# Nanobody mutants against EthD

The target is the ethyl tert-butyl ether degradation protein EthD from Alphaproteobacteria.

Target sequence: MIVRQAFFEGAIHSGREDAFKAYVANILMPMWLEFPGIREVRVLYAVERDEGAPAYPMVLWTQYDSREALAKALASPVRYESREATKGLLEMFDGHIHHHVFDLTLRG

Starting nanobody, numbered sequentially along the chain: QVQLVESGGALVQPGGSLRLSCAASGRISDFNPMRWYRQAPGKEREWVAYINLTVGYTLYEDSVKGRFTISRDDARNTVYLQMNSLKPEDTAVYYCAATRIRRGRASKYWGQGTQVTVSS

In silico complex, binder last:
Amino acid sequence: MIVRQAFFEGAIHSGREDAFKAYVANILMPMWLEFPGIREVRVLYAVERDEGAPAYPMVLWTQYDSREALAKALASPVRYESREATKGLLEMFDGHIHHHVFDLTLRG
Amino acid sequence: QVQLVESGGALVQPGGSLRLSCAASGRISDFNPMRWYRQAPGKEREWVAYINLTVGYTLYEDSVKGRFTISRDDARNTVYLQMNSLKPEDTAVYYCAATRIRRGRASKYWGQGTQVTVSS
């Protein structure tokens, strides 16, 4: 199993937290659910972090069967649509998006 | 059973306008999103326009921005593609597609297509 996470490092603009969450839920989530081969999508909002740790107001967590399945999803037209729509989200955000791919080997 | 039926395709002169319709057999509110695609002879099907039916967010392929408008009419259970300033390169079979999301899974449904021909 493969997990791809998008870490939104930075800050949601003050007073835009509800608008940010609504944009994710109403515009981006339906797009992400259409990615070919996607098994699961989770949106995580930060509630606390260690002193000195980077701020990650939101993390997108996605799951695929394999690295090949992930590559097919990232080459798909819906990925283009989600990248375009993400520009609107970033109007409410100061920071960067980092993508990391993990091998999911153990589950509880 | 989901069925999508496109209509409104015609022969038009360059610079002309057409409005395509995509009628759904179910409620269009059961879908999110809906899209238009087109396929010219000998070419792959390409995305044209996108509409999110919850909030009305739209996206367009670069070559049609400013000329095409996707919209909806919930009362008529229909999505439209208004095409203005038509060019010969817009000649294609136009397809609508709808996505139904249930239990976190997306299913895509296609119409049969409608022919648009732009020539003098």

Every structure and binding effect described here is computed rather than measured.

## Y57F

Y57F, in CDR2, is predicted to be harmless, and the starting design remains the baseline. Tyr57 rests against the target's Ile27 and Ala85; Phe57 keeps both and also reaches Met31. The ring seems to do the work on this nonpolar patch, with little need for the hydroxyl.

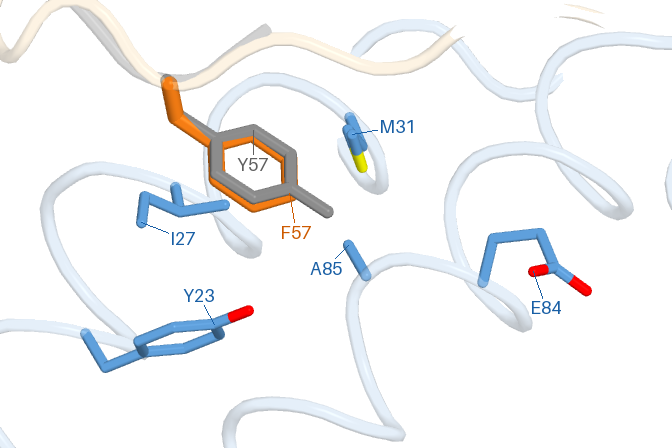
Y57F with target Tyr23, Ile27, Met31, Glu84 and Ala85, showing the old side chain in gray, the new one in orange and the target's residues in blue. These views use one predicted model apiece and draw its polar contacts as dashes; the text goes by what most predictions agree on, which may be fewer bonds.

## Y50W

Computed binding goes down sharply with Y50W, and the mutation is dropped. Tyr50 of CDR2 lies against target Met31, whereas the tryptophan mutant has no reliable placement on the target. The larger indole probably does not fit the space that tyrosine occupies.

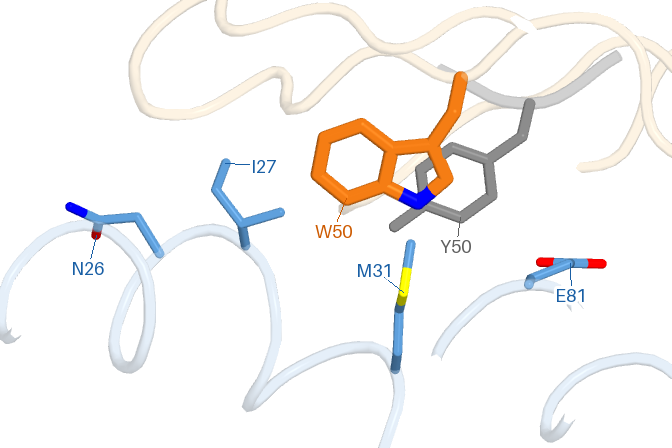
Y50W with target Asn26, Ile27, Met31 and Glu81.

## V55Y

The V55Y mutant is predicted to bind far worse than the baseline. Val55, also in CDR2, nestles against the target's helical Asn26 and Ile27. With tyrosine there, the binding arrangement becomes uncertain, which suggests that a long aromatic side chain cannot stand in for a compact branched one.

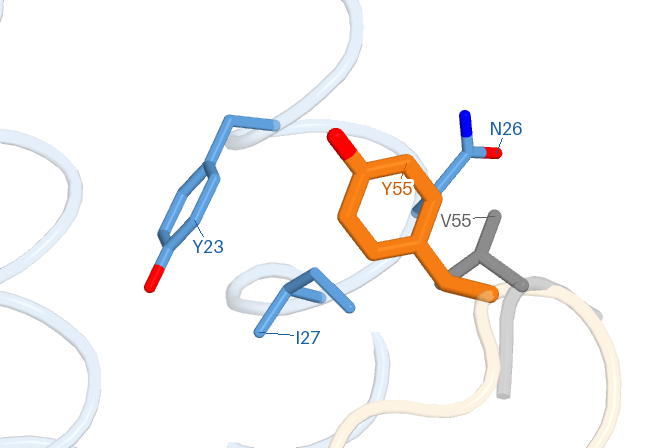
V55Y beside target Tyr23, Asn26 and Ile27.

## P33I

P33I, in CDR1, brings a predicted gain and becomes the baseline. Pro33 touches target Glu34, while Ile33 leans on target Pro30 instead. A nonpolar partner suits isoleucine, but the benefit could also come from freeing the loop of proline's backbone constraint.

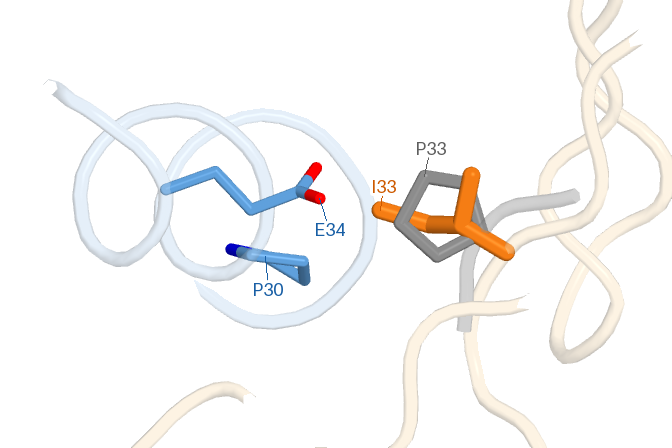
P33I with target Pro30 and Glu34.

## T99G

Against the new baseline, T99G is predicted to be harmful and is not kept. Thr99 of CDR3 sits against target Glu34 and hydrogen-bonds to it. Glycine has no side chain to do either job and only grazes the glutamate, which likely accounts for the loss.

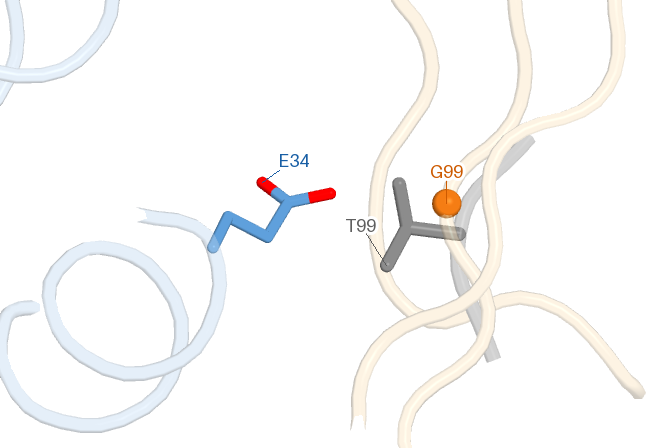
T99G next to target Glu34.

## R35H

R35H gives a large predicted loss. Arg35 of CDR1 forms salt bridges with the target's Glu34 and Glu81 and also lies along Glu81. The histidine mutant yields no dependable complex. Shorter and mostly uncharged, histidine presumably cannot link these acidic residues.

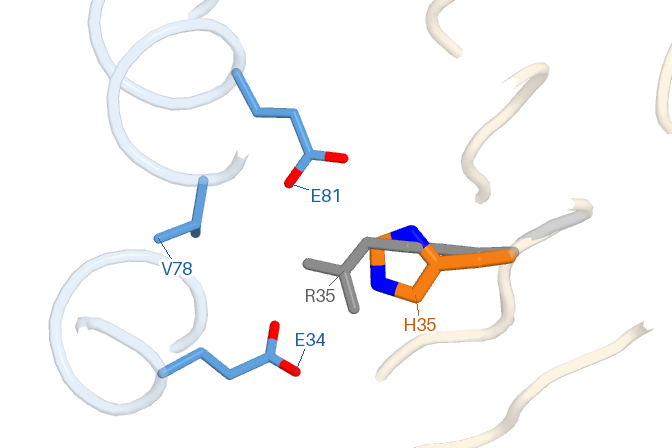
R35H laid onto the baseline's pose, with target Glu34, Val78 and Glu81.

## N52R

With N52R, computed binding falls steeply. Asn52 in CDR2 hydrogen-bonds to the backbone of target Asn26, and the mutant's position on the target is unresolved. A bond to backbone demands close, precise spacing, and arginine may simply be too long for it.

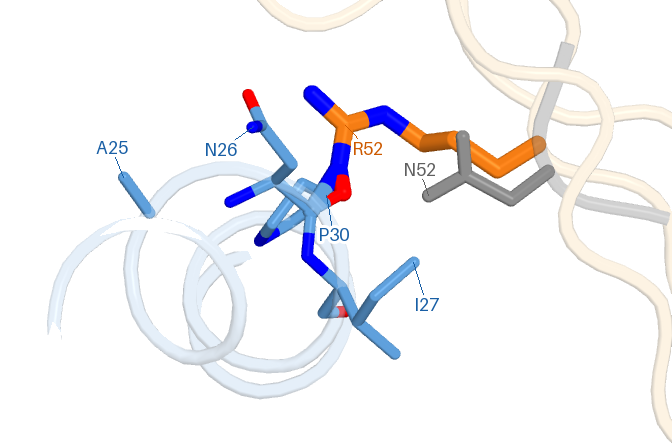
N52R near target Ala25, Asn26, Ile27 and Pro30.

## V55E

V55E is predicted to be very harmful, so Val55 stays. Valine's fit against target Asn26 and Ile27 gives way to a complex too uncertain to interpret. Burying a carboxylate beside Ile27 would be costly. Taken with V55Y, this points to a site that prefers a small, nonpolar side chain.

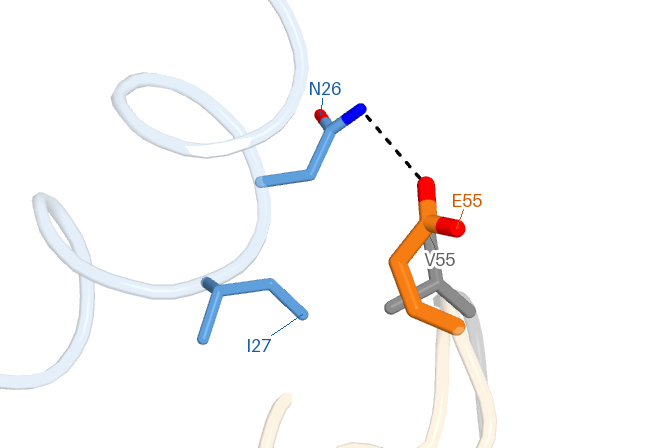
V55E with target Asn26 and Ile27.

## A106D

The A106D mutant is predicted to bind worse and is set aside. Ala106 of CDR3 rests on target Glu34, but Asp106 only brushes Leu33 and Glu34, plausibly because the carboxylates repel. Elsewhere, binder Ile33 loses target Pro30, binder Val55 loses target Ile27, and framework Asp62 comes near the like-charged target Glu84.

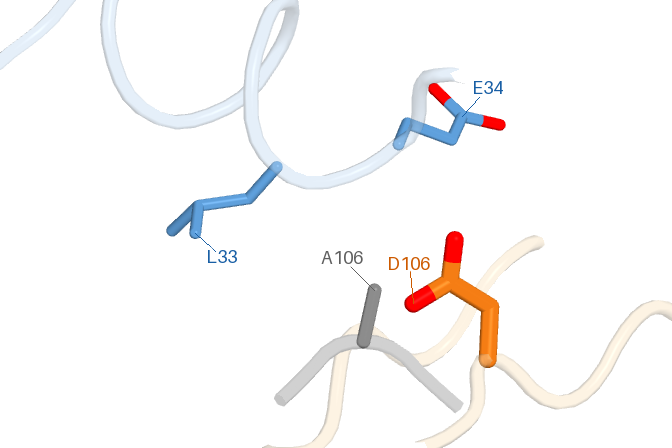
A106D beside target Leu33 and Glu34.

## R35N

Computed binding drops far below the baseline with R35N. Asparagine cannot reproduce arginine's salt bridges to target Glu34 and Glu81, and no trustworthy bound structure emerges. As with histidine, polarity alone appears insufficient without arginine's reach and positive charge.

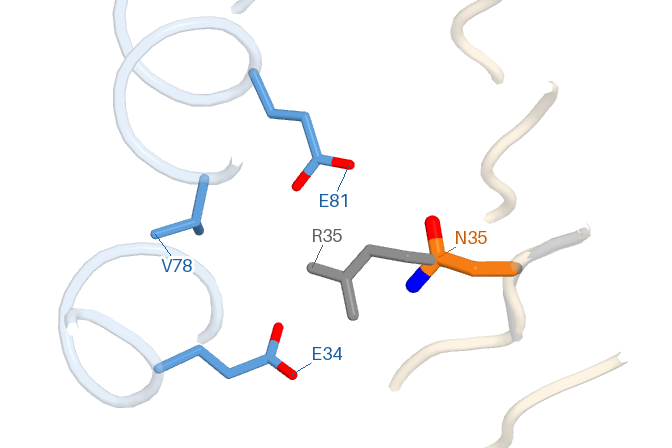
R35N superimposed on the baseline's pose, with target Glu34, Val78 and Glu81.

## S107Y

S107Y leaves computed binding about the same and is not carried forward. Neither serine nor tyrosine at this CDR3 position makes a lasting contact with the target, so the added ring apparently has nothing to grip or obstruct.

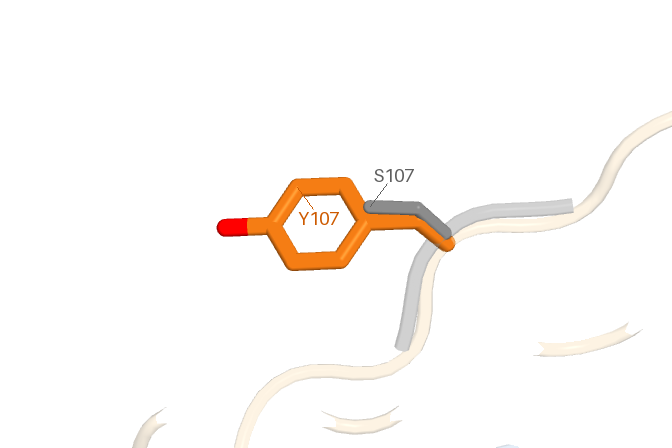
S107Y, with no target residue close enough to draw.

## Y50F, Y57R and L59R

Together, the CDR2 mutations Y50F, Y57R and L59R produce a large predicted loss. In the current baseline, Tyr50 contacts target Met31 and Glu81, Tyr57 covers target Ile27, Met31 and Ala85, and Leu59 meets target Glu81. The mutant cannot be placed with any certainty. Arg57 may be a poor match for the nonpolar patch, but none of these substitutions is tested alone, so the blame cannot be assigned.

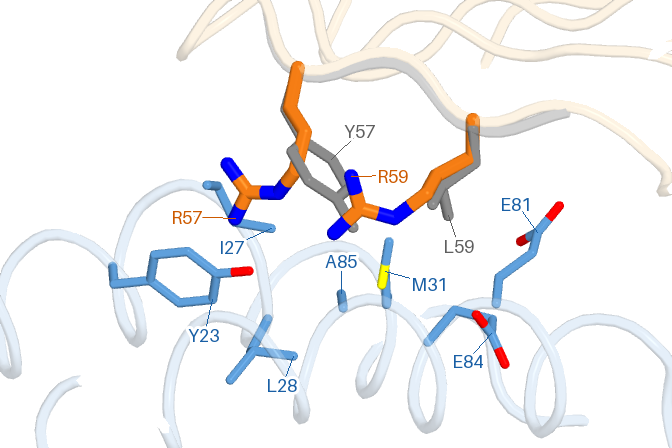
Y57R and L59R laid onto the baseline's pose, with target residues including Ile27, Met31, Glu81, Glu84 and Ala85.

## I33S, G56D and Y57F

The mutant combining I33S, G56D and Y57F is predicted to bind far better, and all three mutations enter the baseline. In CDR1, Ser33 gives up isoleucine's contact with target Pro30 and only skims Glu34. In CDR2, Asp56, like the glycine before it, has no steady partner. Phe57 keeps target Ile27 and Ala85 and trades Met31 for Tyr23.

Other binder contacts shift too. Asn32 now meets target Pro30 and Leu59 reaches target Ala85, while framework Trp47 loses its hydrogen bond to target Glu81 and Asp62 approaches target Glu84. These mixed changes do not explain so large a gain. Y57F alone was neutral in the starting design, which hints at a role for the other mutations or for the combination.

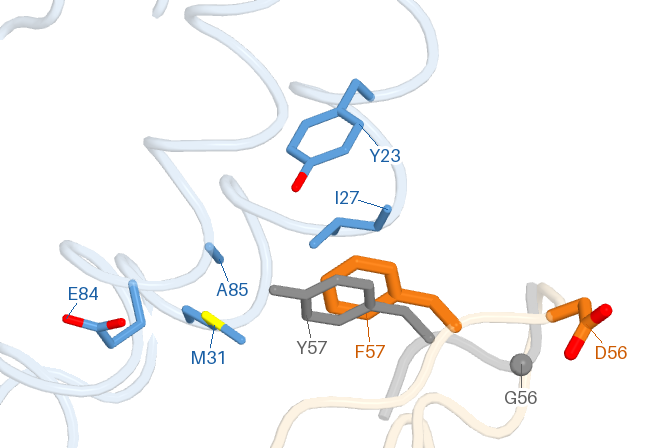
Y57F and G56D with target Tyr23, Ile27, Met31, Glu84 and Ala85.

## R35L, T99L and R105G

Combining R35L, T99L and R105G sends computed binding far down, and the baseline stands. Arg35 pairs with target Glu34 and Glu81, Thr99 hydrogen-bonds to Glu34, and Arg105 of CDR3 has no persistent target contact. The mutant has no well-defined binding mode. Leucines can supply neither the salt bridges nor the hydrogen bond, a likely cause given the earlier losses at positions 35 and 99, although the individual effects are not separated.

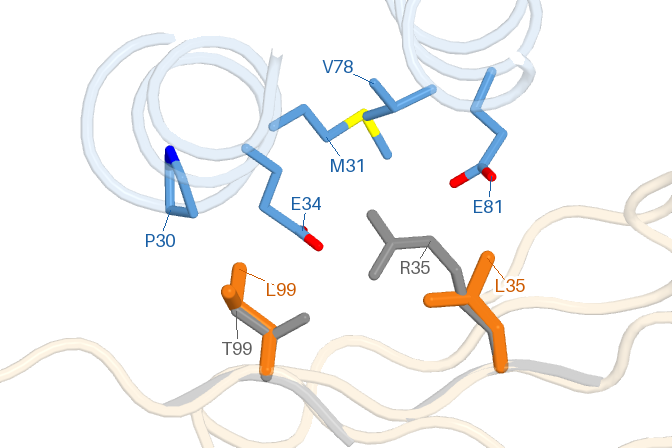
R35L and T99L overlaid on the baseline's pose, with target Pro30, Met31, Glu34, Val78 and Glu81.

## I28L

I28L is predicted to be neutral, so Ile28 is retained. This CDR1 position does not steadily engage the target with either side chain, and exchanging one hydrophobic isomer for another changes little of its chemistry.

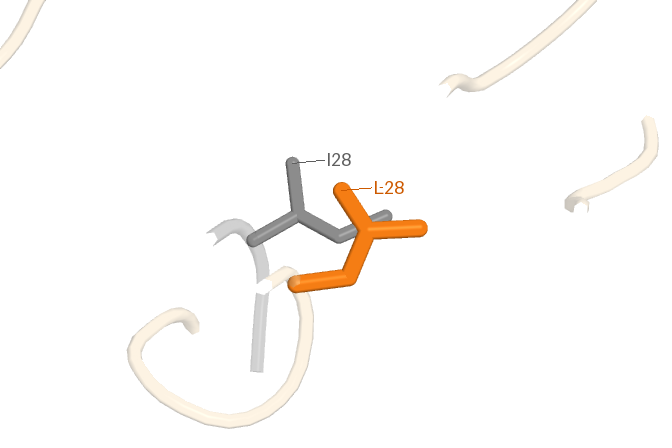
I28L, with no target residue near enough to be shown.

## L59Q

Computed binding goes up with L59Q, which joins the baseline. Leu59 of CDR2 lies against the target's Glu81, Glu84 and Ala85. Gln59 still rests on Glu84 and Ala85 and adds hydrogen bonds to the backbone of Glu81 and Ala85. Its amide probably suits this partly polar helix surface better than leucine's hydrocarbon tip, enough to outweigh binder Phe57 losing touch with target Tyr23.

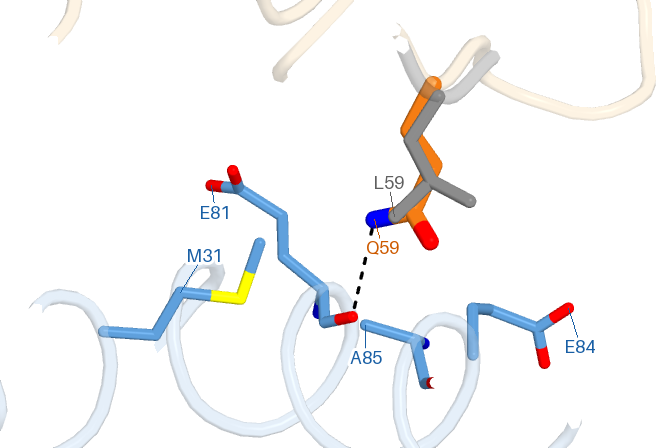
L59Q with target Met31, Glu81, Glu84 and Ala85.

## P33S, G56D, Y57F and L59Q together

The best design of the series differs from the start by P33S, G56D, Y57F and L59Q. It is predicted to bind far better than the start, and its interface is modelled with confidence.

Final sequence: QVQLVESGGALVQPGGSLRLSCAASGRISDFNSMRWYRQAPGKEREWVAYINLTVDFTQYEDSVKGRFTISRDDARNTVYLQMNSLKPEDTAVYYCAATRIRRGRASKYWGQGTQVTVSS

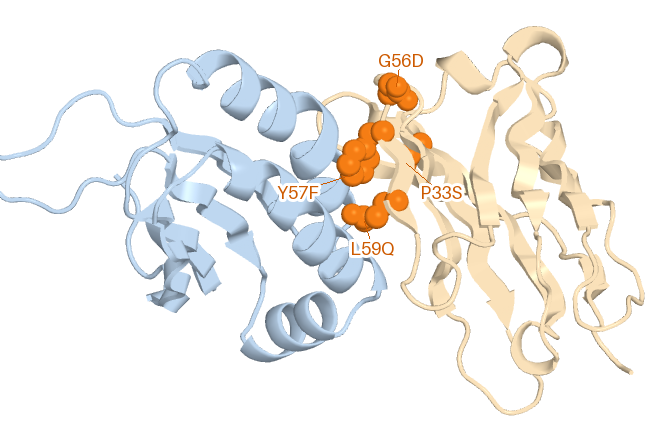
The whole final complex, with the target in pale blue, the binder in pale orange and the side chains that differ from the start as orange spheres.

## What EthD wants from a binder

The predictions favor polar partners for the glutamates on the target's helices: Arg35 bridging Glu34 and Glu81, and Thr99 hydrogen-bonding to Glu34. In CDR2 they favor closely sized side chains, with Tyr50 on target Met31, compact Val55 on target Asn26 and Ile27, and an aromatic ring at 57 on Ile27. The amides of binder Asn52 and Gln59 bond to the target's backbone. Binder Asn32, Trp47 and Ile101 add packing, though no mutant tests them. Ser33 and Asp56 are supported only as a set with Phe57.

The predictions argue against replacing the binder's Arg35, removing the side chain at 99, adding bulk at 50, 52 or 55, and placing an acid at 55 or at 106, where alanine sits against target Glu34.